The target is 6135_t:CDS:1, from Paraglomus.

Target sequence: MSVAAREFVERKIAENAVILFVKNWCPYCRRAEATINNLVDQYEKVDLAKMPEGEPEGSDIQEYLYQKTKQSTVPNIFIRQQHIGGNDRLQELVANKSIQKILEKL

Starting minibinder sequence: QINFYFFVKELKKKMLDFLKEANKKGKMTVSLRLAYKYLKKLTPKQLAKLLEEFIKVSGLSPESIKESKKNQSEFLDYIDNMFENGEYKKILN

Backbone model:
């Protein structure tokens, strides 16, 4: 497990009220982003398939996220430092109107 | 243009070899371990369907996937996502 990946992930989660770890080829990531765009003015996205040079490898980040959350898949969504899950869970929270309370408790 | 069935069989072999090497070196991520489980059970026809869809959504060429371990890792991660999310049913018969 990469220390650099751990530090990167924890910093990103701490610094951003809404953050999605995604891959550009993932249709469900695009759906989750569209949903989030309708709910908030700003969110952070980390594309694990296109990590910049000098930052941790996307695979190391995925490994840490799995150790932290037991979720291997993208999108991997955090709101107010809480692990939401993937697109299915996000859509469920929108449909039952729980997502607004999660966003507003900040 | 290319014999796609033969290409897929070669790609499957390359990806299995890549995964065996990664496992031997202790560099097998959770995504790769799950993808290995699914890859072993896929027929060439099923893998071809998954590859066709991955090419469409990723914009990567089949040749770049065959020649790059990074792109092979991305295809393997795609396979993991499709199976873990139950999405493979929409693509496979």
């Amino acid at each position: 497990m990469s220390v650099a990946a751990r530090e990167f992930v924890e910093r990103k989660i701490a610094e951003n009220a809404v953050i999605l770890f995604v891959k550009n080829w993932c249709p469900y990531c695009r759906r989750a982003e569209a949903t989030i765009n309708n709910l908030v003015d700003q969110y952070e996205k980390v594309d694990l398939a296109k990590m910049p040079e000098g930052e941790p490898e996307g695979s190391d980040i995925q490994e840490y996220l799995y150790q932290k959350t037991k979720q291997s898949t993208v999108p991997n969504i955090f709101i107010r430092q809480q692990h939401i899950g993937g697109n299915d869970r996000l859509q469920e929270l929108v449909a039952n109107k729980s997502i607004q309370k999660i966003l507003e408790k900040l | 243009q290319i014999n796609f069935y033969f290409f897929v069989k070669e790609l499957k072999k390359k990806m299995l070899d890549f995964l065996k090497e990664a496992n031997k070196k202790g560099k097998m991520t959770v995504s790769l371990r799950l993808a290995y489980k699914y890859l072993k059970k896929l027929t060439p026809k099923q893998l071809a369907k998954l590859l066709e869809e991955f090419i469409k959504v990723s914009g990567l060429s089949p040749e770049s996937i065959k020649e790059s371990k990074k792109n092979q890792s991305e295809f393997l991660d795609y396979i993991d996502n499709m199976f873990e999310n139950g999405e493979y049913k929409k693509i496979l018969n």

All structures and outcomes described here were predicted by a model, and none was measured in an experiment.

The first design combined E74D and N85H in the binder's fifth helix. Glu74 had formed a salt bridge with target Lys23 and a hydrogen bond with target Trp25, while Asn85 had rested against target Thr73. The pair was expected to weaken the complex, and the starting sequence remained the parent. The variant could not be placed reliably on the target, and neither mutation could be blamed individually.

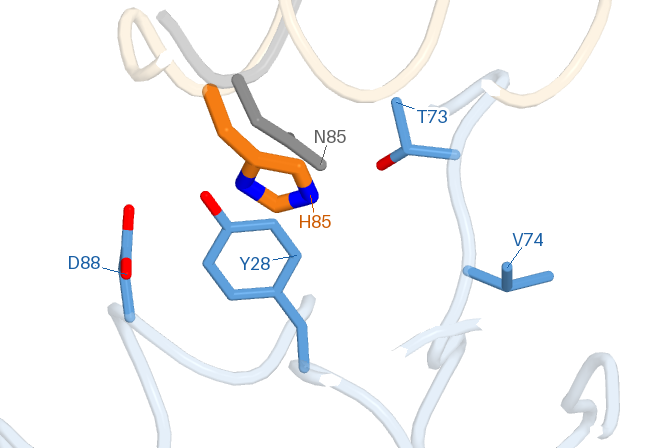
N85H beside target Tyr28, Thr73, Val74 and Asp88, with the old side chain gray, the new one orange and target residues blue. Throughout, dashed lines are the polar contacts of just the one model drawn; a bond that most other predictions lack is treated as absent in the text.

The next design paired F54L in helix 3 with D77E in helix 5. Both original residues had leaned on target Trp25, and Asp77 had also made a salt bridge to target Lys23 and a hydrogen bond to target Gln62. With these mutations in place, predicted binding was far weaker than for the parent, which was kept. No dependable bound structure emerged. Both substitutions preserved chemical class, so shape or reach probably mattered at one site or both.

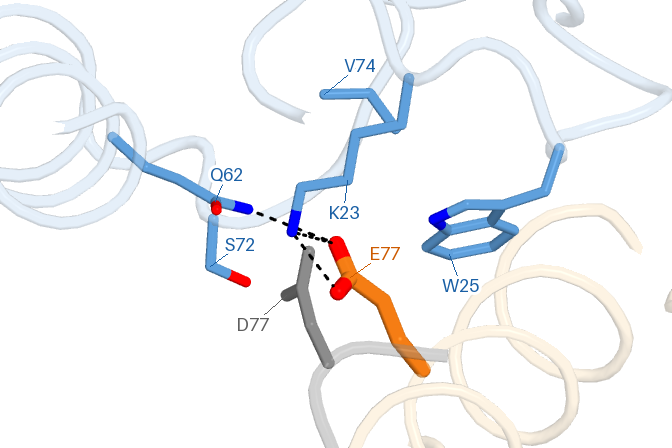
D77E with target Lys23, Trp25, Gln62, Ser72 and Val74.

F54G and E74Q removed the binder ring that lay against target Trp25 and neutralized the carboxylate paired with target Lys23. The model suggested that this left affinity much lower than before, and both were discarded. The binding geometry was uncertain, although the loss of either nonpolar surface or charge pairing could plausibly have been responsible.

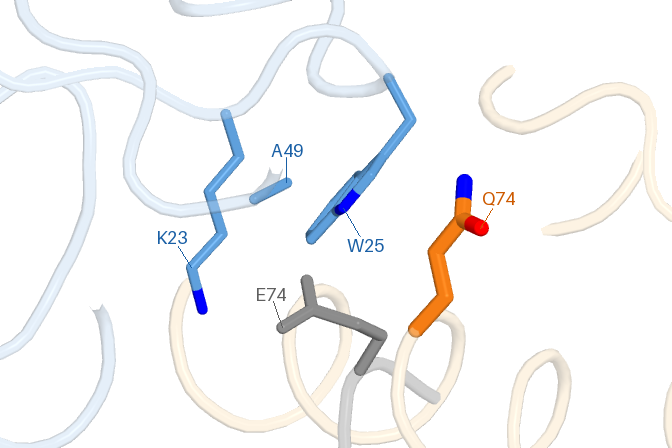
E74Q with target Lys23, Trp25 and Ala49.

R33N replaced an arginine in binder helix 2 that had only grazed target Glu63. The computed verdict was reduced binding, so Arg33 stayed. No trustworthy arrangement was found for the variant, and so marginal a contact explained little. Arginine may have offered a longer-range attraction to the glutamate, or supported the helix better than asparagine.

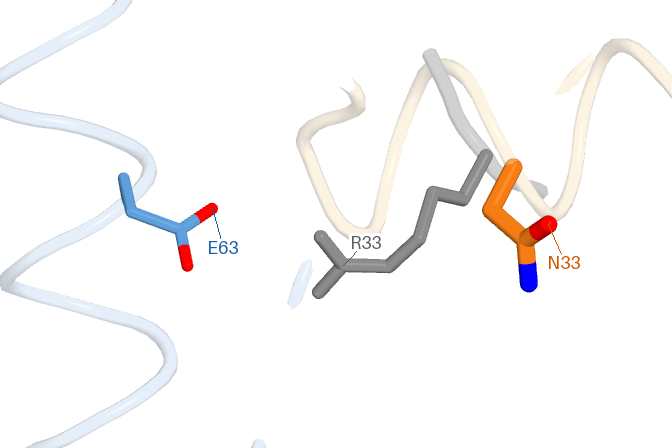
R33N with target Glu63.

Y78F took the hydroxyl off a tyrosine in binder helix 5 that sat against target Trp25. All told, the variant was predicted to bind about as well as the parent, and it was not adopted. Phe78 still met Trp25. Elsewhere, binder Arg33 gained a salt bridge to target Glu63, and binder Glu74 lost its packing against target Lys23. The hydroxyl appeared dispensable.

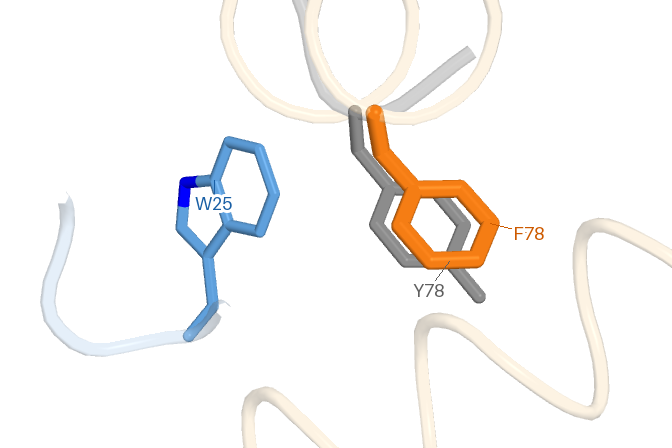
Y78F with target Trp25.

V57N put an amide into binder helix 3, where valine had touched target Trp25 and hydrogen-bonded through its backbone to target Arg30. The mutation was expected to strengthen the complex, and this design became the parent. Asn57 stayed against Trp25 and offered Arg30 a side-chain hydrogen bond, while binder Met82 came into contact with target Tyr28. An amide oxygen can accept a hydrogen bond from arginine, which probably made asparagine the better match for this partly polar site.

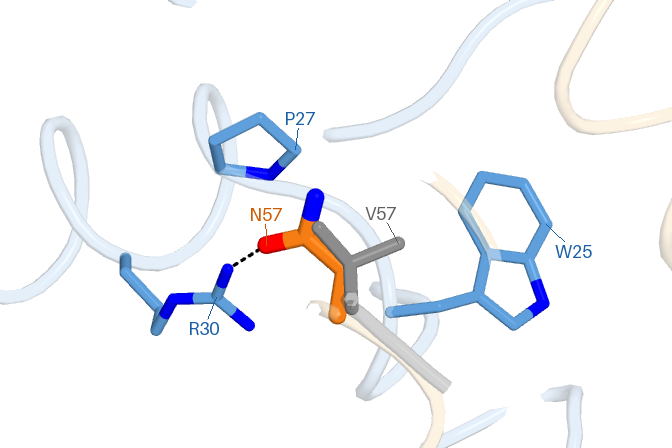
V57N with target Trp25, Pro27 and Arg30.

S31I enlarged a serine in binder helix 2 that had made no lasting contact with the target. With S31I in place, modelled binding was stronger than for the parent, and the mutation was carried forward with V57N. Ile31 reached target Ser72, and its neighbor Val30 settled against target Glu63. The branched hydrocarbon likely filled space that serine had left empty.

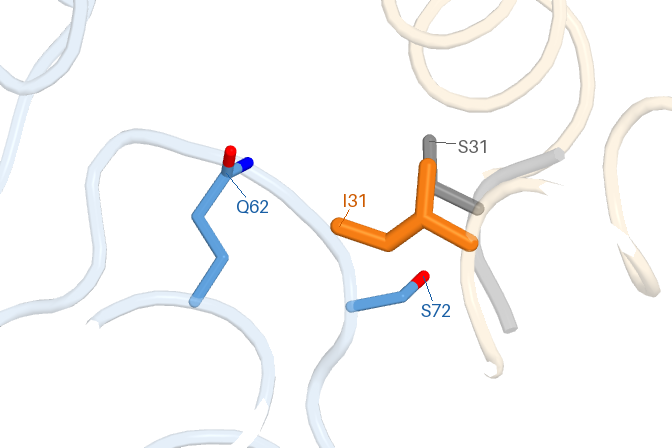
S31I with target Gln62 and Ser72.

D77Q and E84D came together in binder helix 5. Asp77 had engaged target Lys23, Trp25 and Gln62, and Glu84 had lain against target Thr73. The model suggested that the pair left affinity far lower than before, and the parent stood. Gln77 kept the same partners but exchanged the salt bridge to Lys23 for a hydrogen bond. Asp84 retained Thr73 and added a hydrogen bond to target Ser72, while binder Val30 lost its packing with target Glu63. The missing charge pair was a likely cause, though neither mutation was tested alone.

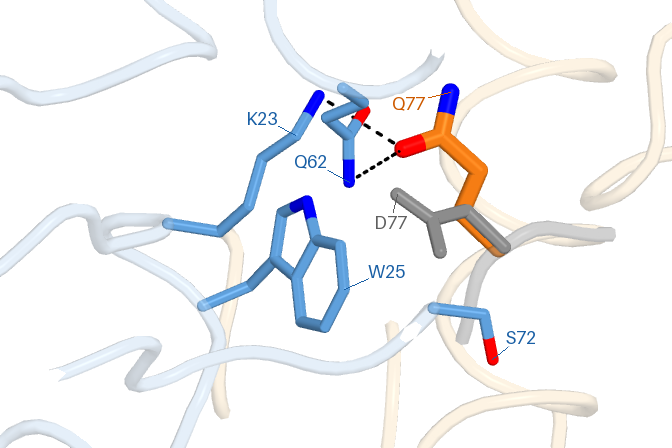
D77Q with target Lys23, Trp25, Gln62 and Ser72.

Y78W and D80L altered the same helix, where Tyr78 had contacted target Trp25 and Asp80 had hydrogen-bonded to target Ser72. The predicted verdict was improved binding, and both mutations entered the parent. Trp78 remained against Trp25, whereas Leu80 merely brushed Ser72. These contacts did not readily explain the gain, which might have come from the larger ring, the removal of a charge or leucine's preference for helices.

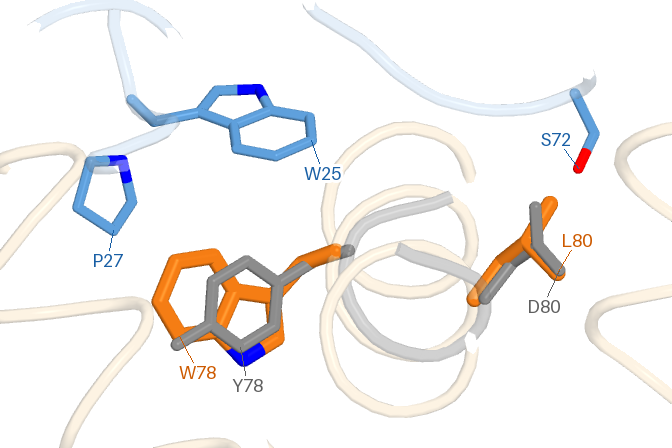
Y78W and D80L with target Trp25, Pro27 and Ser72.

E74D was then made alone, shortening the binder glutamate that paired with target Lys23 and hydrogen-bonded to target Trp25. All told, this variant was computed to bind much more weakly, and it was dropped. Asp74 lost both interactions and only skimmed Trp25, although binder Asp77 gained packing against Lys23. Since the charge was unchanged, the extra methylene of glutamate seemed necessary to bring the carboxylate to its partners.

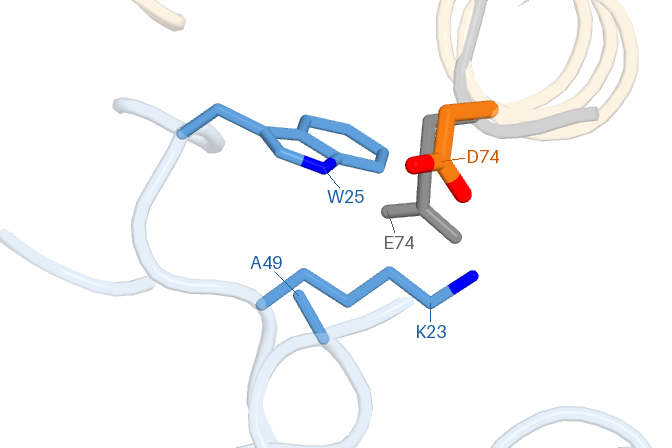
E74D with target Lys23, Trp25 and Ala49.

W78Y restored tyrosine in place of the binder tryptophan lying against target Trp25, while retaining Leu80. The reversal was expected to leave the strength of the complex essentially unchanged, and the parent kept Trp78. Tyrosine made the same contact, so the site seemed to accept any of the aromatic rings tried. The comparison also pointed to D80L as the main source of the gain from the earlier pair.

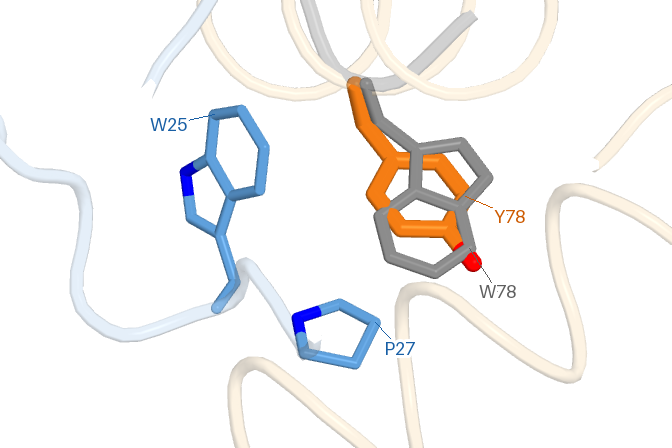
W78Y with target Trp25 and Pro27.

F54D and L80P replaced the binder phenylalanine beside target Trp25 and the leucine at the fringe of target Ser72. With both in place, predicted binding was far weaker than for the parent, and neither was kept. The model gave no reliable placement. A carboxylate is a poor substitute for a ring against tryptophan, and proline interrupts a helix's backbone hydrogen bonding, so either could have done the damage.

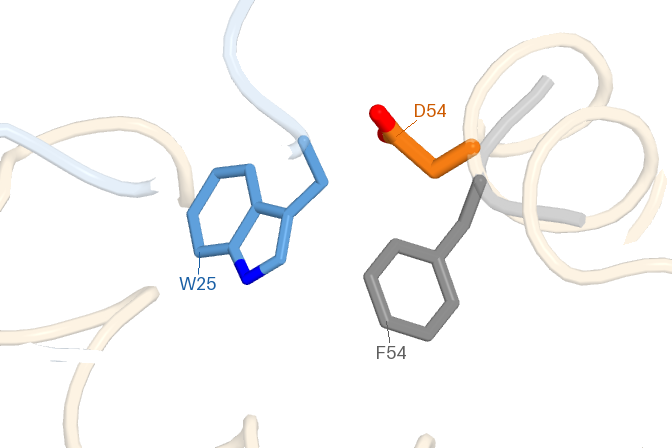
F54D with target Trp25, shown with the variant superimposed on the earlier design's pose.

Another design joined E74D to L80R, changing the binder's link to target Lys23 and Trp25 along with its slight contact with target Ser72. The model suggested much lower affinity than before, and the parent was retained. Asp74 again scarcely reached Trp25. Arg80 hydrogen-bonded to the Ser72 backbone but brought positive charge near Lys23. Contacts also shifted elsewhere, with binder Val30 losing target Glu63 and binder Ile31 trading Ser72 for target Gln62. Repulsion may have contributed, but E74D alone had already caused a large predicted loss.

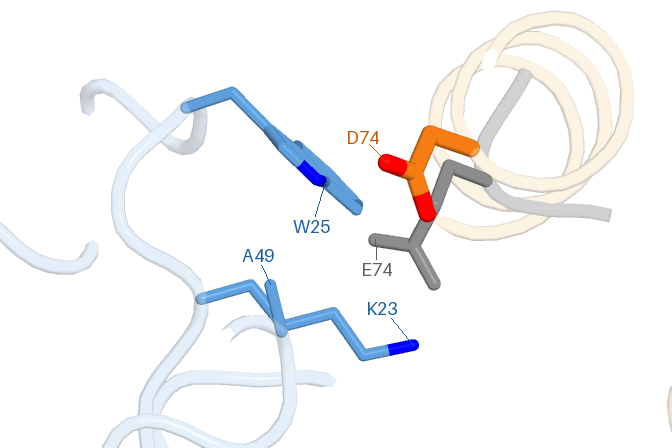
E74D, from the design containing L80R, with target Lys23, Trp25 and Ala49.

N57L exchanged the binder asparagine, which held target Arg30 through both backbone and side chain, for a hydrocarbon of similar size. All told, the variant was predicted to bind far more weakly, so Asn57 stayed. Leu57 nestled against target Trp25 and Pro27, but the hydrogen bonds to Arg30 vanished and binder Met82 parted from target Tyr28. Nonpolar contact apparently could not replace bonding to Arg30, which even the original valine had maintained through its backbone.

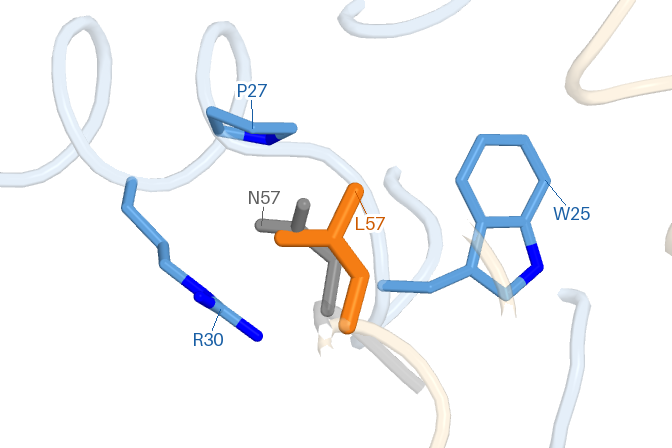
N57L with target Trp25, Pro27 and Arg30.

E74D was next combined with N81H in binder helix 5. Glu74 had engaged target Lys23 and Trp25, while Asn81 had touched target Trp25 and Thr73 and hydrogen-bonded to the backbone of target Val74. The computed verdict was sharply reduced binding, and the parent was unchanged. Asp74 lay against Trp25 without its salt bridge or hydrogen bond. His81 kept the Val74 bond but packed against target Cys26 and Tyr28, and binder Asn85 lost contact with Tyr28. The shortened acid could have accounted for the loss, leaving the histidine's effect unresolved.

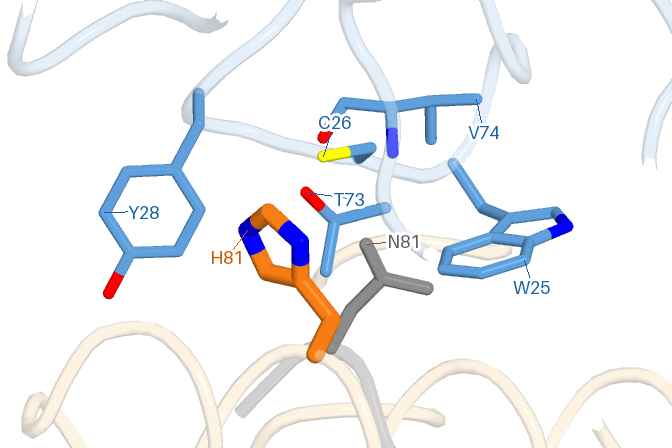
N81H with target Trp25, Cys26, Tyr28, Thr73 and Val74.

I31Q introduced a polar side chain where the binder's isoleucine had rested on target Ser72 and bonded through its backbone to target Glu63. The mutation was expected to weaken the complex greatly, and Ile31 was retained. No credible bound structure was available to show why. Since the small serine had been tolerated, the problem may have been fitting a longer polar group into this space without suitable hydrogen-bond partners.

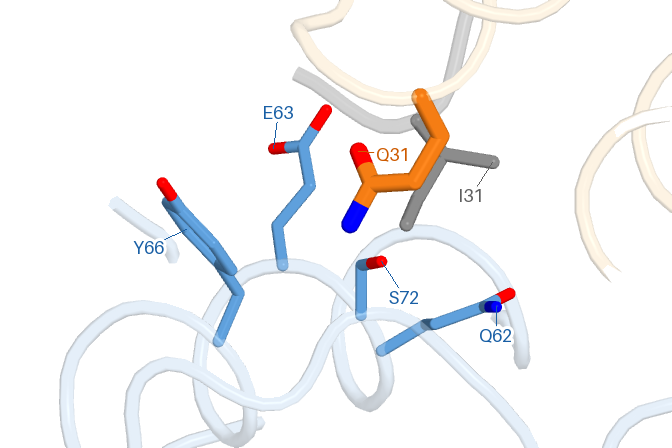
I31Q with target Gln62, Glu63, Tyr66 and Ser72.

N81Q and N85H enlarged two asparagines a turn apart in binder helix 5. Asn81 had contacted target Trp25, Thr73 and the Val74 backbone, and Asn85 had touched target Tyr28. With the pair in place, predicted binding was stronger than for the parent, and both were adopted. Gln81 kept the earlier contacts, packed against Val74 and added a hydrogen bond to the backbone of target Ser72. His85 met Tyr28 and Thr73 and also bonded to the Val74 backbone. Binder Ile31 gained target Gln62 while losing its backbone bond to target Glu63. Greater reach probably let the side chains engage the target loop more fully, though the credit could not be divided between them.

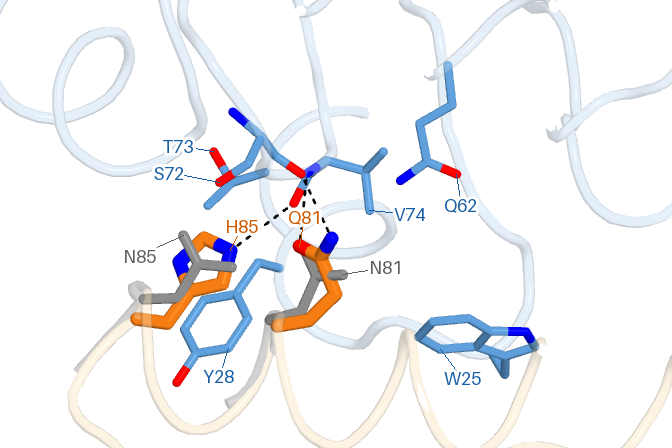
N81Q and N85H with target Trp25, Tyr28, Gln62, Ser72, Thr73 and Val74.

This last design was the best overall. It carried S31I, V57N, Y78W, D80L, N81Q and N85H, and was predicted to bind far better than the starting sequence, with a confidently modelled interface.

Final sequence: QINFYFFVKELKKKMLDFLKEANKKGKMTVILRLAYKYLKKLTPKQLAKLLEEFIKNSGLSPESIKESKKNQSEFLDWILQMFEHGEYKKILN

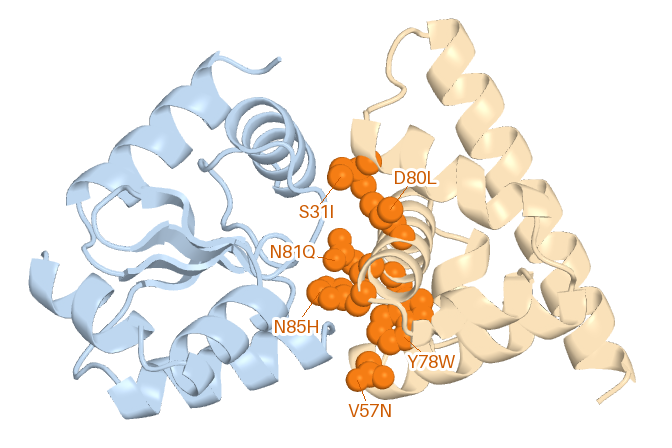
The whole final complex, with the target pale blue, the binder pale orange and side chains that differ from the start as orange spheres.

Taken together, the predictions favored a binder that surrounded target Trp25 and met the nearby polar groups with side chains of suitable length. Binder Phe54 and an aromatic residue at position 78 supplied packing against that tryptophan, with little preference among the rings tried at 78. Binder Glu74 and Asp77 paired with target Lys23, and binder Asn57 hydrogen-bonded to target Arg30. Binder Gln81 and His85 together engaged the target loop from Ser72 to Val74, while Met82, His85 and Glu87 of the binder contacted target Tyr28. Near target Ser72, the nonpolar Ile31 and Leu80 were the favored binder residues, although Leu80 made little direct contact.

The predictions disfavored shortening binder Glu74, or placing leucine at 57, glutamine at 31 or asparagine at 33. Designs that replaced binder Phe54 or Asp77, or put proline or arginine at 80, also fared poorly, but those changes were only tried alongside others. The clearest lesson from the modelled complexes was that a matching charge was not enough unless the side chain could reach its partner.